Side-chain swaps in a minibinder against a ChsH2 OB-fold protein

The binder covers a surface of β-strands and neighboring loops on a ChsH2 C-terminal OB-fold domain-containing protein from Burkholderiales. Aromatic and aliphatic side chains lie there among small polar ones, with a few basic residues nearby. All structures are computed, and each statement about binding is a prediction drawn from a modeled interface, not a measurement.

Target sequence, possibly one domain of the protein: MTTPAPGLWSSDTPATLQASRHRDTGARHFPALPAHSPLAAQYDTVPVRGAGTVYSFTVIHPAPKTGLPPYALGYVDLDGPLRVFGRLEGKERPAIGDRYAPVADATFGYVFQAEQD

Starting binder, 73 residues: NSNELIYLKASQLPKEIKKDDVLAVQYLNKEGTEVLIKYEKDGEINTALVAYEDGEPKLKAIFYSDGRIEKFN

Computed backbone of the complex, before any changes:
């Protein structure tokens, strides 16, 4: 697939993740609603910018015969507010409260990359 | 690479997830031995981590929409 999924990343330079924000209530959804959704007219597409704060996570240890290393999955609280599930990368031991920013990823669409201290 | 396996047969799902409730599937490796399954339950959208061991689905974790994480052995 040479084109990113609609609604995930903006076409701007630099690209940003996209969410929907209900015009009346301010409620946010991630990812952004597709344009053909019957609800799309009630929402604005808004950027998701900057780093967020890890709310919760766990480290997954695949079965040893797979040969796969451990990896982290969790929730990051981004400005908005908006809580987004994703893969946490760039730090051997992530922690609640750590700062992570979304970056584009060819396999997963996006991952959360640890910010350096 | 794209994920070609968007829909799973009922036998590929752990008992906790009904096929009709599945919204999306994402492979975590190219072999498809660990997958994330986004599904609807009771009006909420959760994500399950499922590993396949000898072809059998093993529910490893549930990531709830409110940010809770439930792990299984």
């Amino acid at each position: 697939m040479t084109t990113p999924a609609p609604g995930l990343w903006s076409s701007d330079t630099p690209a940003t993740l996209q969410a929907s924000r209900h015009r009346d209530t301010g409620a946010r959804h991630f990812p952004a609603l597709p344009a053909h959704s019957p609800l799309a007219a009630q929402y604005d597409t808004v950027p998701v910018r900057g780093a967020g704060t890890v709310y919760s996570f766990t480290v997954i240890h695949p079965a040893p015969k797979t040969g796969l290393p451990p990896y982290a999955l969790g929730y990051v609280d981004l400005d908005g507010p908006l809580r987004v599930f994703g893969r946490l990368e760039g730090k051997e031991r992530p922690a609640i409260g750590d700062r992570y920013a979304p970056v584009a990823d060819a396999t997963f669409g996006y991952v959360f990359q640890a910010e350096q201290d | 690479n794209s994920n070609e396996l968007i829909y799973l047969k009922a036998s590929q799902l752990p008992k906790e997830i009904k096929k009709d409730d599945v919204l999306a599937v994402q492979y975590l490796n190219k072999e498809g031995t660990e997958v994330l399954i986004k599904y609807e339950k009771d009006g909420e959208i959760n994500t399950a981590l499922v590993a396949y061991e000898d072809g059998e689905p093993k529910l490893k974790a549930i990531f709830y929409s409110d940010g809770r994480i439930e792990k299984f052995n």

Every swap is in the binder, and target residues are identified as such. Each variant is built on and compared with the baseline, the best design up to that point, which is initially the starting binder.

F63W alters the fourth strand, where F63 rests against target T58, L73, Y75 and F85 and hydrogen-bonds through its backbone to target Y75. Predicted binding is far weaker. The model finds no reliable placement for the variant, so its contacts are unknown. The larger indole probably does not fit the space that the phenyl ring occupies.

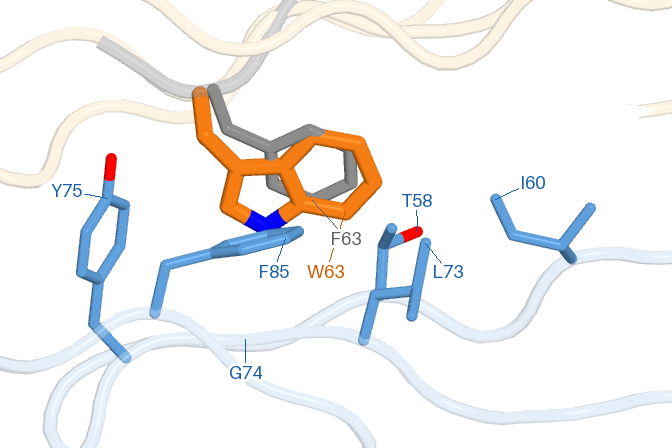
F63W near target T58, L73, Y75 and F85, with the variant laid onto the baseline pose, the old side chain in gray, the new one in orange and target residues in blue. Throughout, dashed lines are the polar contacts of just the one model drawn; the description keeps to bonds found in a majority of the models.

Q26T+F63L+Y64I combines a leucine at position 63 with swaps at Q26, which grazes target T107 and F108, and at Y64, whose backbone hydrogen-bonds to target Y75. This variant underperforms badly in silico. Its binding mode is unresolved. Leucine may fill the space around position 63 less well than a flat ring, although either accompanying swap could be responsible.

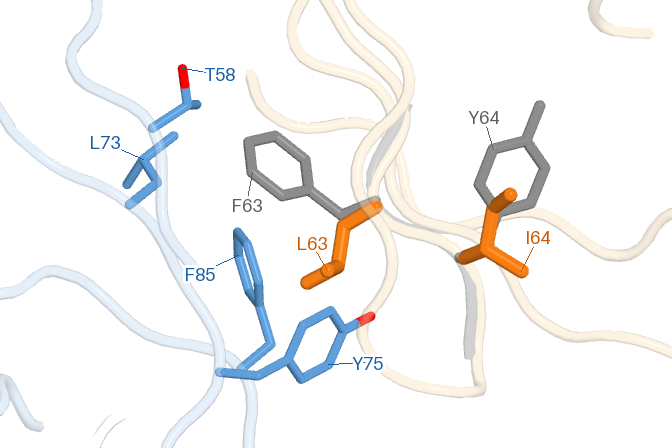
F63L and Y64I laid onto the baseline pose, beside target T58, L73, Y75 and F85.

In L49V+D66E+R68E, the original L49 lies against target I60, the backbone of D66 bonds to target R83, and R68 only brushes target Y75. The predicted effect is strongly negative, and no dependable complex emerges. Valine may be too short to reach target I60, and the charge reversal at position 68 may also matter, but the effects cannot be separated.

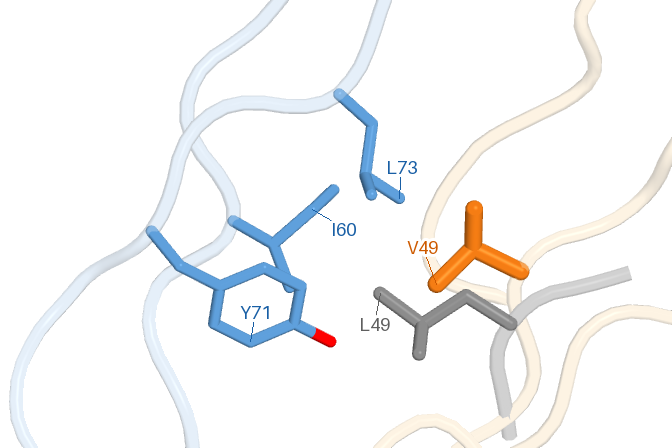
L49V with target I60, Y71 and L73.

L28M changes a loop residue that sits against target Y71 and F108. The swap is predicted to boost binding. M28 keeps both aromatic partners, and binder Q26 now settles against target F108. A flexible, unbranched methionine plausibly adapts to these rings better than leucine does. L28M enters the baseline.

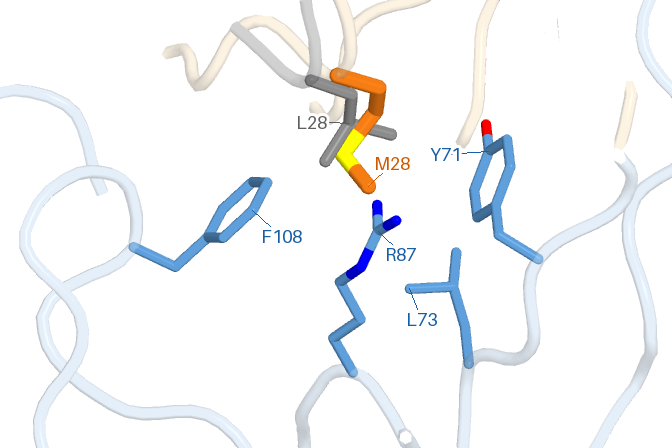
L28M among target Y71, L73, R87 and F108.

T47I+D66N pairs a swap in the third strand, where T47 contacts target F85, with one at the loop residue whose backbone bonds to target R83. The variant outperforms the baseline in silico. Both interactions persist, while binder Q26 loses its hold on target F108. Isoleucine keeps the strand-friendly branching of threonine and offers the phenyl ring a wholly nonpolar surface, which may explain the gain, though removing the charge at position 66 could also contribute. Both swaps are carried forward.

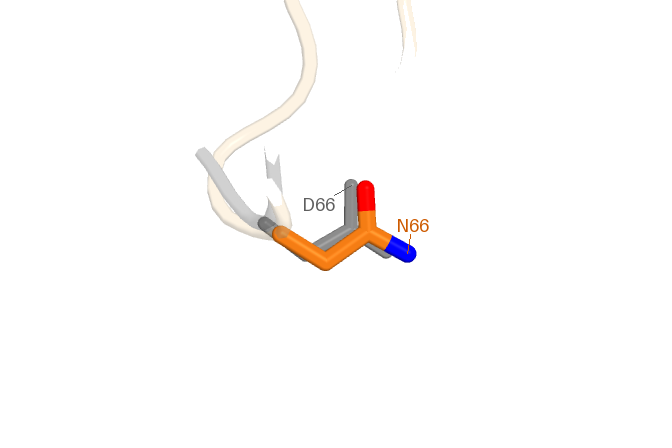
D66N, with no target residue close enough to be drawn.

L36T+F63M replaces two residues that touch target F85: L36 in the second strand, and F63, which also meets target T58, L73 and Y75. The result is expected to be a much weaker binder, and the model cannot place it with confidence. A smaller, polar threonine and the loss of the ring probably leave this hydrophobic patch poorly covered, but neither swap is tested alone.

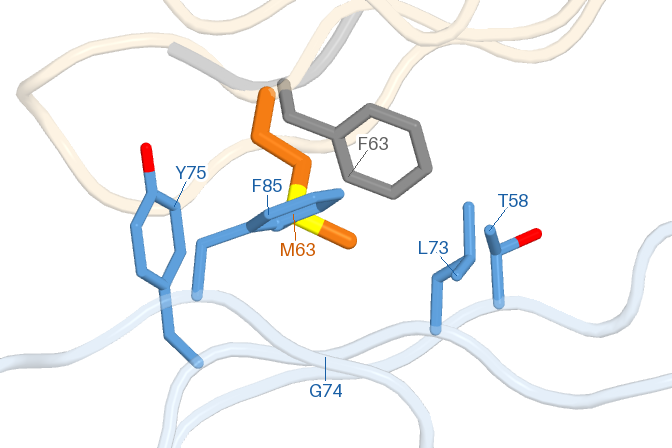
F63M with target T58, L73, Y75 and F85.

E34Y+I47L changes E34, which lies against target P62 and hydrogen-bonds to target Y71, along with I47, a neighbor of target F85. Predicted binding is weaker. Y34 still meets target P62 but bonds to the backbone of target A63 in place of Y71. L47 retains target F85, and binder M28 moves from target Y71 to L73. Weakened engagement of target Y71 is a likely cost, although the changed branching at position 47 may add to it.

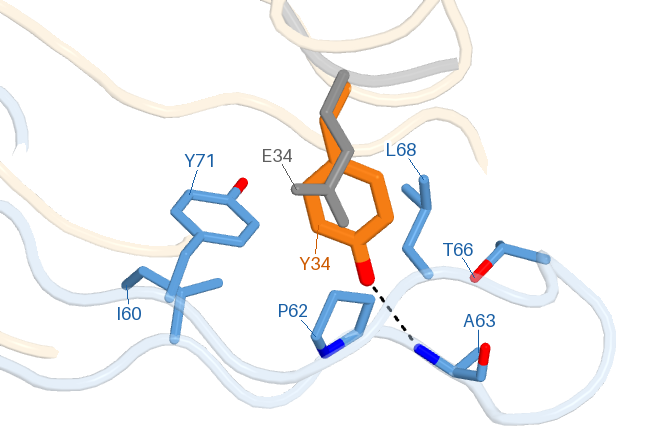
E34Y with target P62, A63, Y71 and nearby residues.

N1G+V25H+E31I involves two loop positions and, at 25, one in the first strand; none of the original residues has a persistent target contact. The predicted effect is positive. I31 now lies against target L68, and binder Q26 regains target F108, while G1 and H25 make no lasting contact. The new nonpolar pairing is the simplest explanation, but indirect effects of the other swaps remain possible. All three join the baseline.

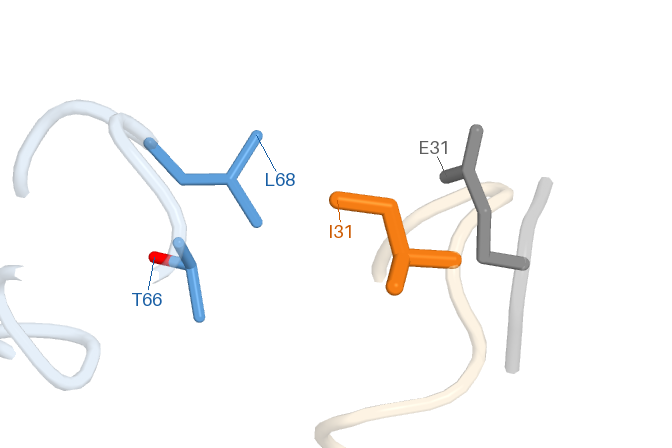
E31I beside target T66 and L68.

Y64W enlarges a fourth-strand residue that engages target Y75 through a backbone hydrogen bond. This swap is predicted to diminish binding sharply. W64 keeps the bond, and binder M28 even gains a contact with target R87. The contacts do not explain the loss.

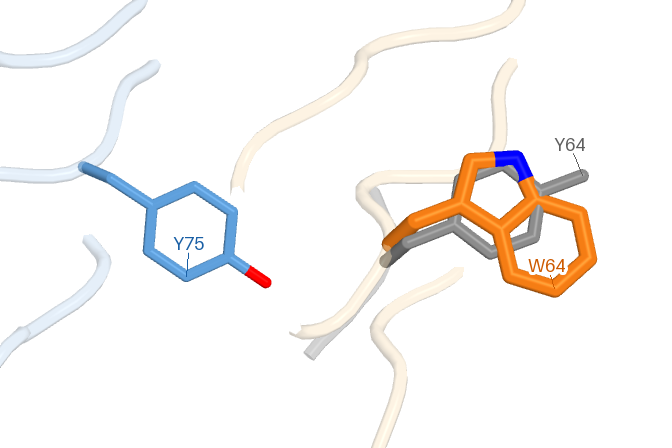
Y64W next to target Y75.

F63I+G67F removes the ring that meets target T58, L73, Y75 and F85 and adds one at G67, a fifth-strand residue whose backbone bonds to target S56. The variant falls well short of the baseline, underperforming by a wide margin in silico. No trustworthy pose is obtained. Isoleucine may be a poor shape for position 63, and a bulky side chain may crowd the close backbone approach at 67; either could suffice.

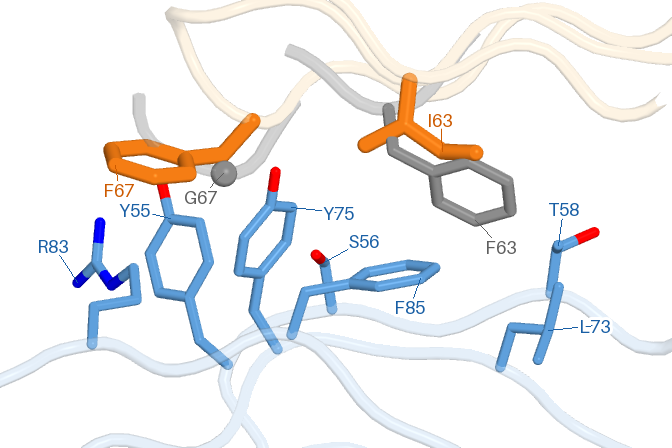
F63I and G67F with target Y55, S56, T58, L73, Y75, R83 and F85.

I31P+E34D acts on I31, the partner of target L68, and on E34, which in this baseline lies against target P62 and Y71 and hydrogen-bonds to the latter. Predicted binding is much weaker. The binder shifts on the target, P31 has no stable contact, and D34 bonds to target Y75 instead. Aspartate keeps the charge but may be too short to preserve the original geometry, while proline may distort the loop.

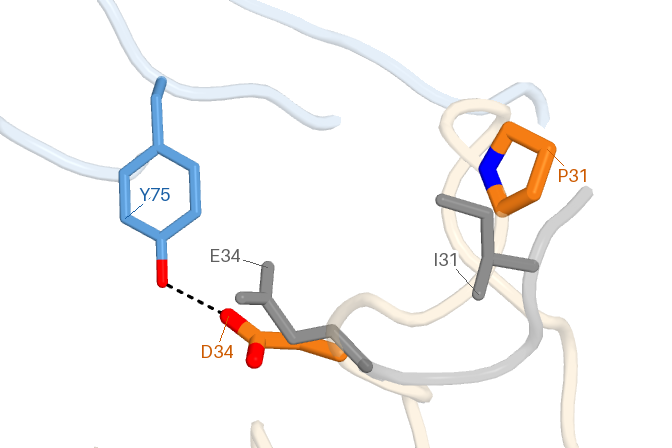
E34D and I31P with target Y75, the old binder laid onto the new pose.

N66Q lengthens the loop residue whose backbone bonds to target R83. Predicted binding is essentially unchanged. Q66 makes the same bond, consistent with a main-chain interaction that is indifferent to the length of the amide side chain. The baseline keeps N66.

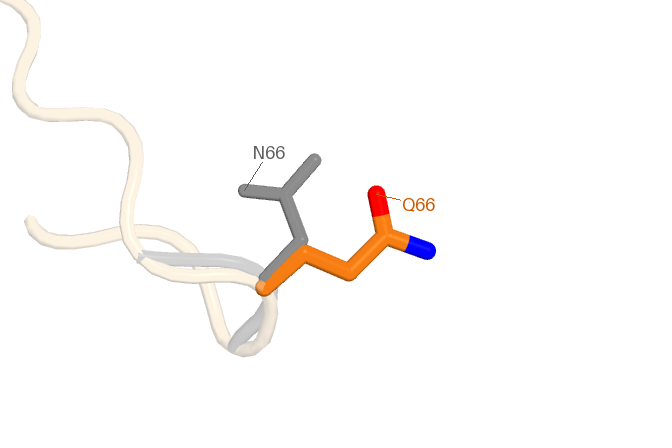
N66Q, with no target residue near enough to appear.

In T33Q+E34T+L36M, the starting contacts are T33 with target T66, E34 with target P62 and Y71, and L36 with target F85. The predicted effect is strongly negative. The pose moves, leaving Q33 and T34 only skimming target T66 and Y71, respectively, although M36 retains target F85. Binder M28 exchanges target F108 for L73 and a backbone bond to R87. Binder Q26 trades its nonpolar contact with target F108 for a bond to that residue's backbone, and Y64 loses its bond to target Y75. Loss of the glutamate anchor may drive the rearrangement, though the other swaps cannot be excluded.

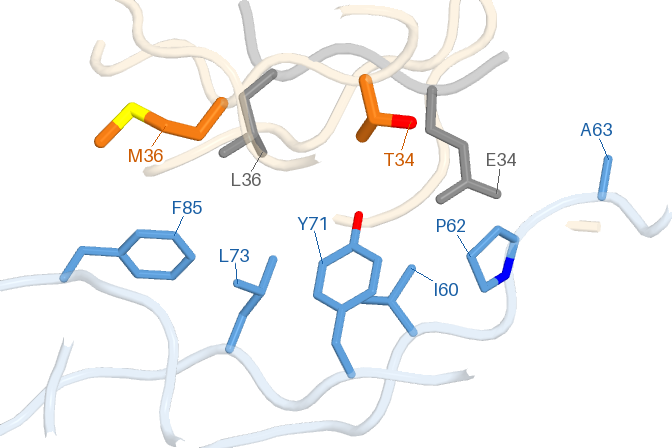
E34T and L36M with target I60, P62, A63, Y71, L73 and F85.

E34Q+L49F+Y64K changes the glutamate bonded to target Y71, the leucine against target I60, and the tyrosine whose backbone bonds to target Y75. This combination is expected to be a far weaker binder. Its placement is too uncertain to assign contacts. A neutral amide may accept the hydrogen bond less well, phenylalanine may crowd target I60, or lysine may unsettle the fourth strand.

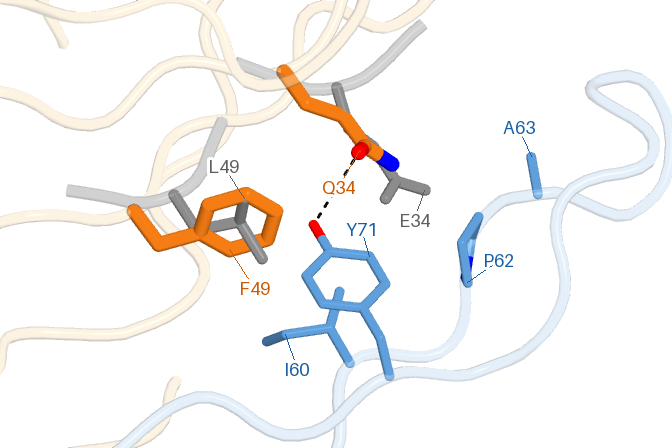
E34Q and L49F with target I60, P62, A63 and Y71.

Q26M+G67R replaces Q26, which rests against target F108, and G67, whose backbone bonds to target S56. The pair is predicted to diminish binding. M26 keeps target F108, R67 lies against target Y55 and redirects its backbone bond there, and binder L36 gains target L73. However, binder F63 and Y64 both lose their backbone bonds to target Y75, and F63 no longer rests against it. Accommodating a side chain at position 67 may pull the fourth strand away, though G67R is not tested alone.

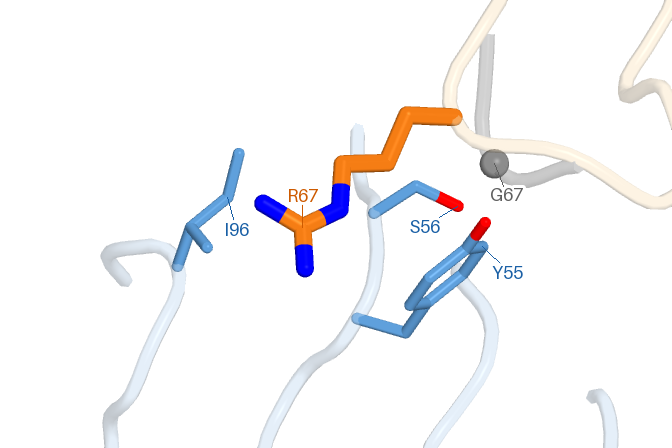
G67R with target Y55, S56 and I96, the old binder laid onto the new pose.

M28Y+I69L swaps M28, the neighbor of target Y71 and F108, and I69, which runs along target S56, F57 and T58. The variant underperforms markedly in silico. L69 keeps the same partners and Y28 adds target L73 and R87, but binder Q26 loses target F108 and E34 loses target P62. The rigid ring may displace its neighbors, or leucine may suit the fifth strand less well than isoleucine. Broader contact at one position evidently need not improve the whole interface.

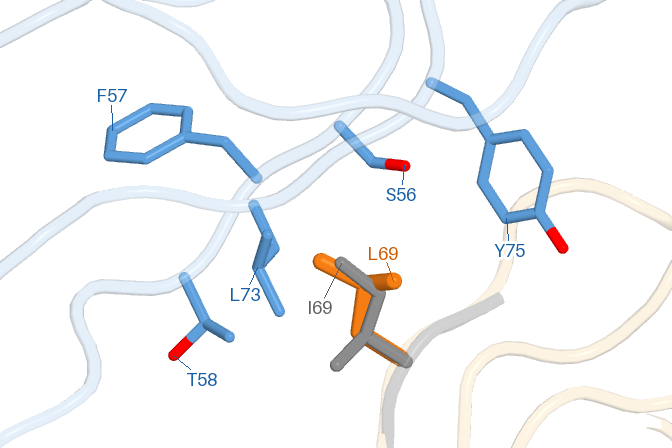
I69L with target S56, F57, T58, L73 and Y75.

The best design overall carries N1G+V25H+L28M+E31I+T47I+D66N. Its modeled interface is confident, and its predicted binding is far stronger than that of the starting binder.

Final sequence: GSNELIYLKASQLPKEIKKDDVLAHQYMNKIGTEVLIKYEKDGEINIALVAYEDGEPKLKAIFYSNGRIEKFN

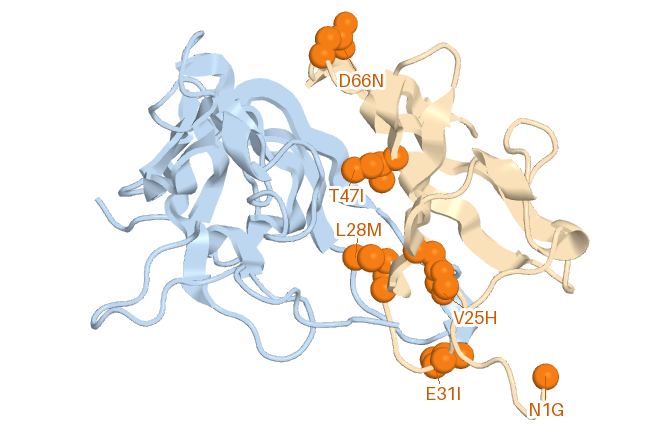
The whole final complex, with the target in pale blue, the binder in pale orange and side chains that differ from the start as orange spheres.

The predictions favor a hydrophobic center with phenylalanine at binder position 63, set against target T58, L73, Y75 and F85. Aliphatic residues surround it: L36 and I47 on target F85, L49 on target I60, and I69 along target S56 to T58. Toward the edge, the favored design offers flexible M28 to target Y71 and F108, Q26 to target F108, and nonpolar I31 to target L68, with glutamate at 34 bonding to target Y71. It also preserves the hydrogen bonds from binder K71 to target T58 and V59, and from the binder backbone at 63 and 64 to target Y75, at 66 to target R83, and at 67 to target S56. Position 66 accepts either asparagine or glutamine.

The predictions argue most directly against tryptophan at 63 or 64. They also disfavor every variant that replaces F63, E34, L36, L49 or G67, or puts tyrosine at 28, although that evidence comes mostly from combined swaps. Overall, they favor modest nonpolar adjustments around the center that leave its shape and hydrogen bonds intact.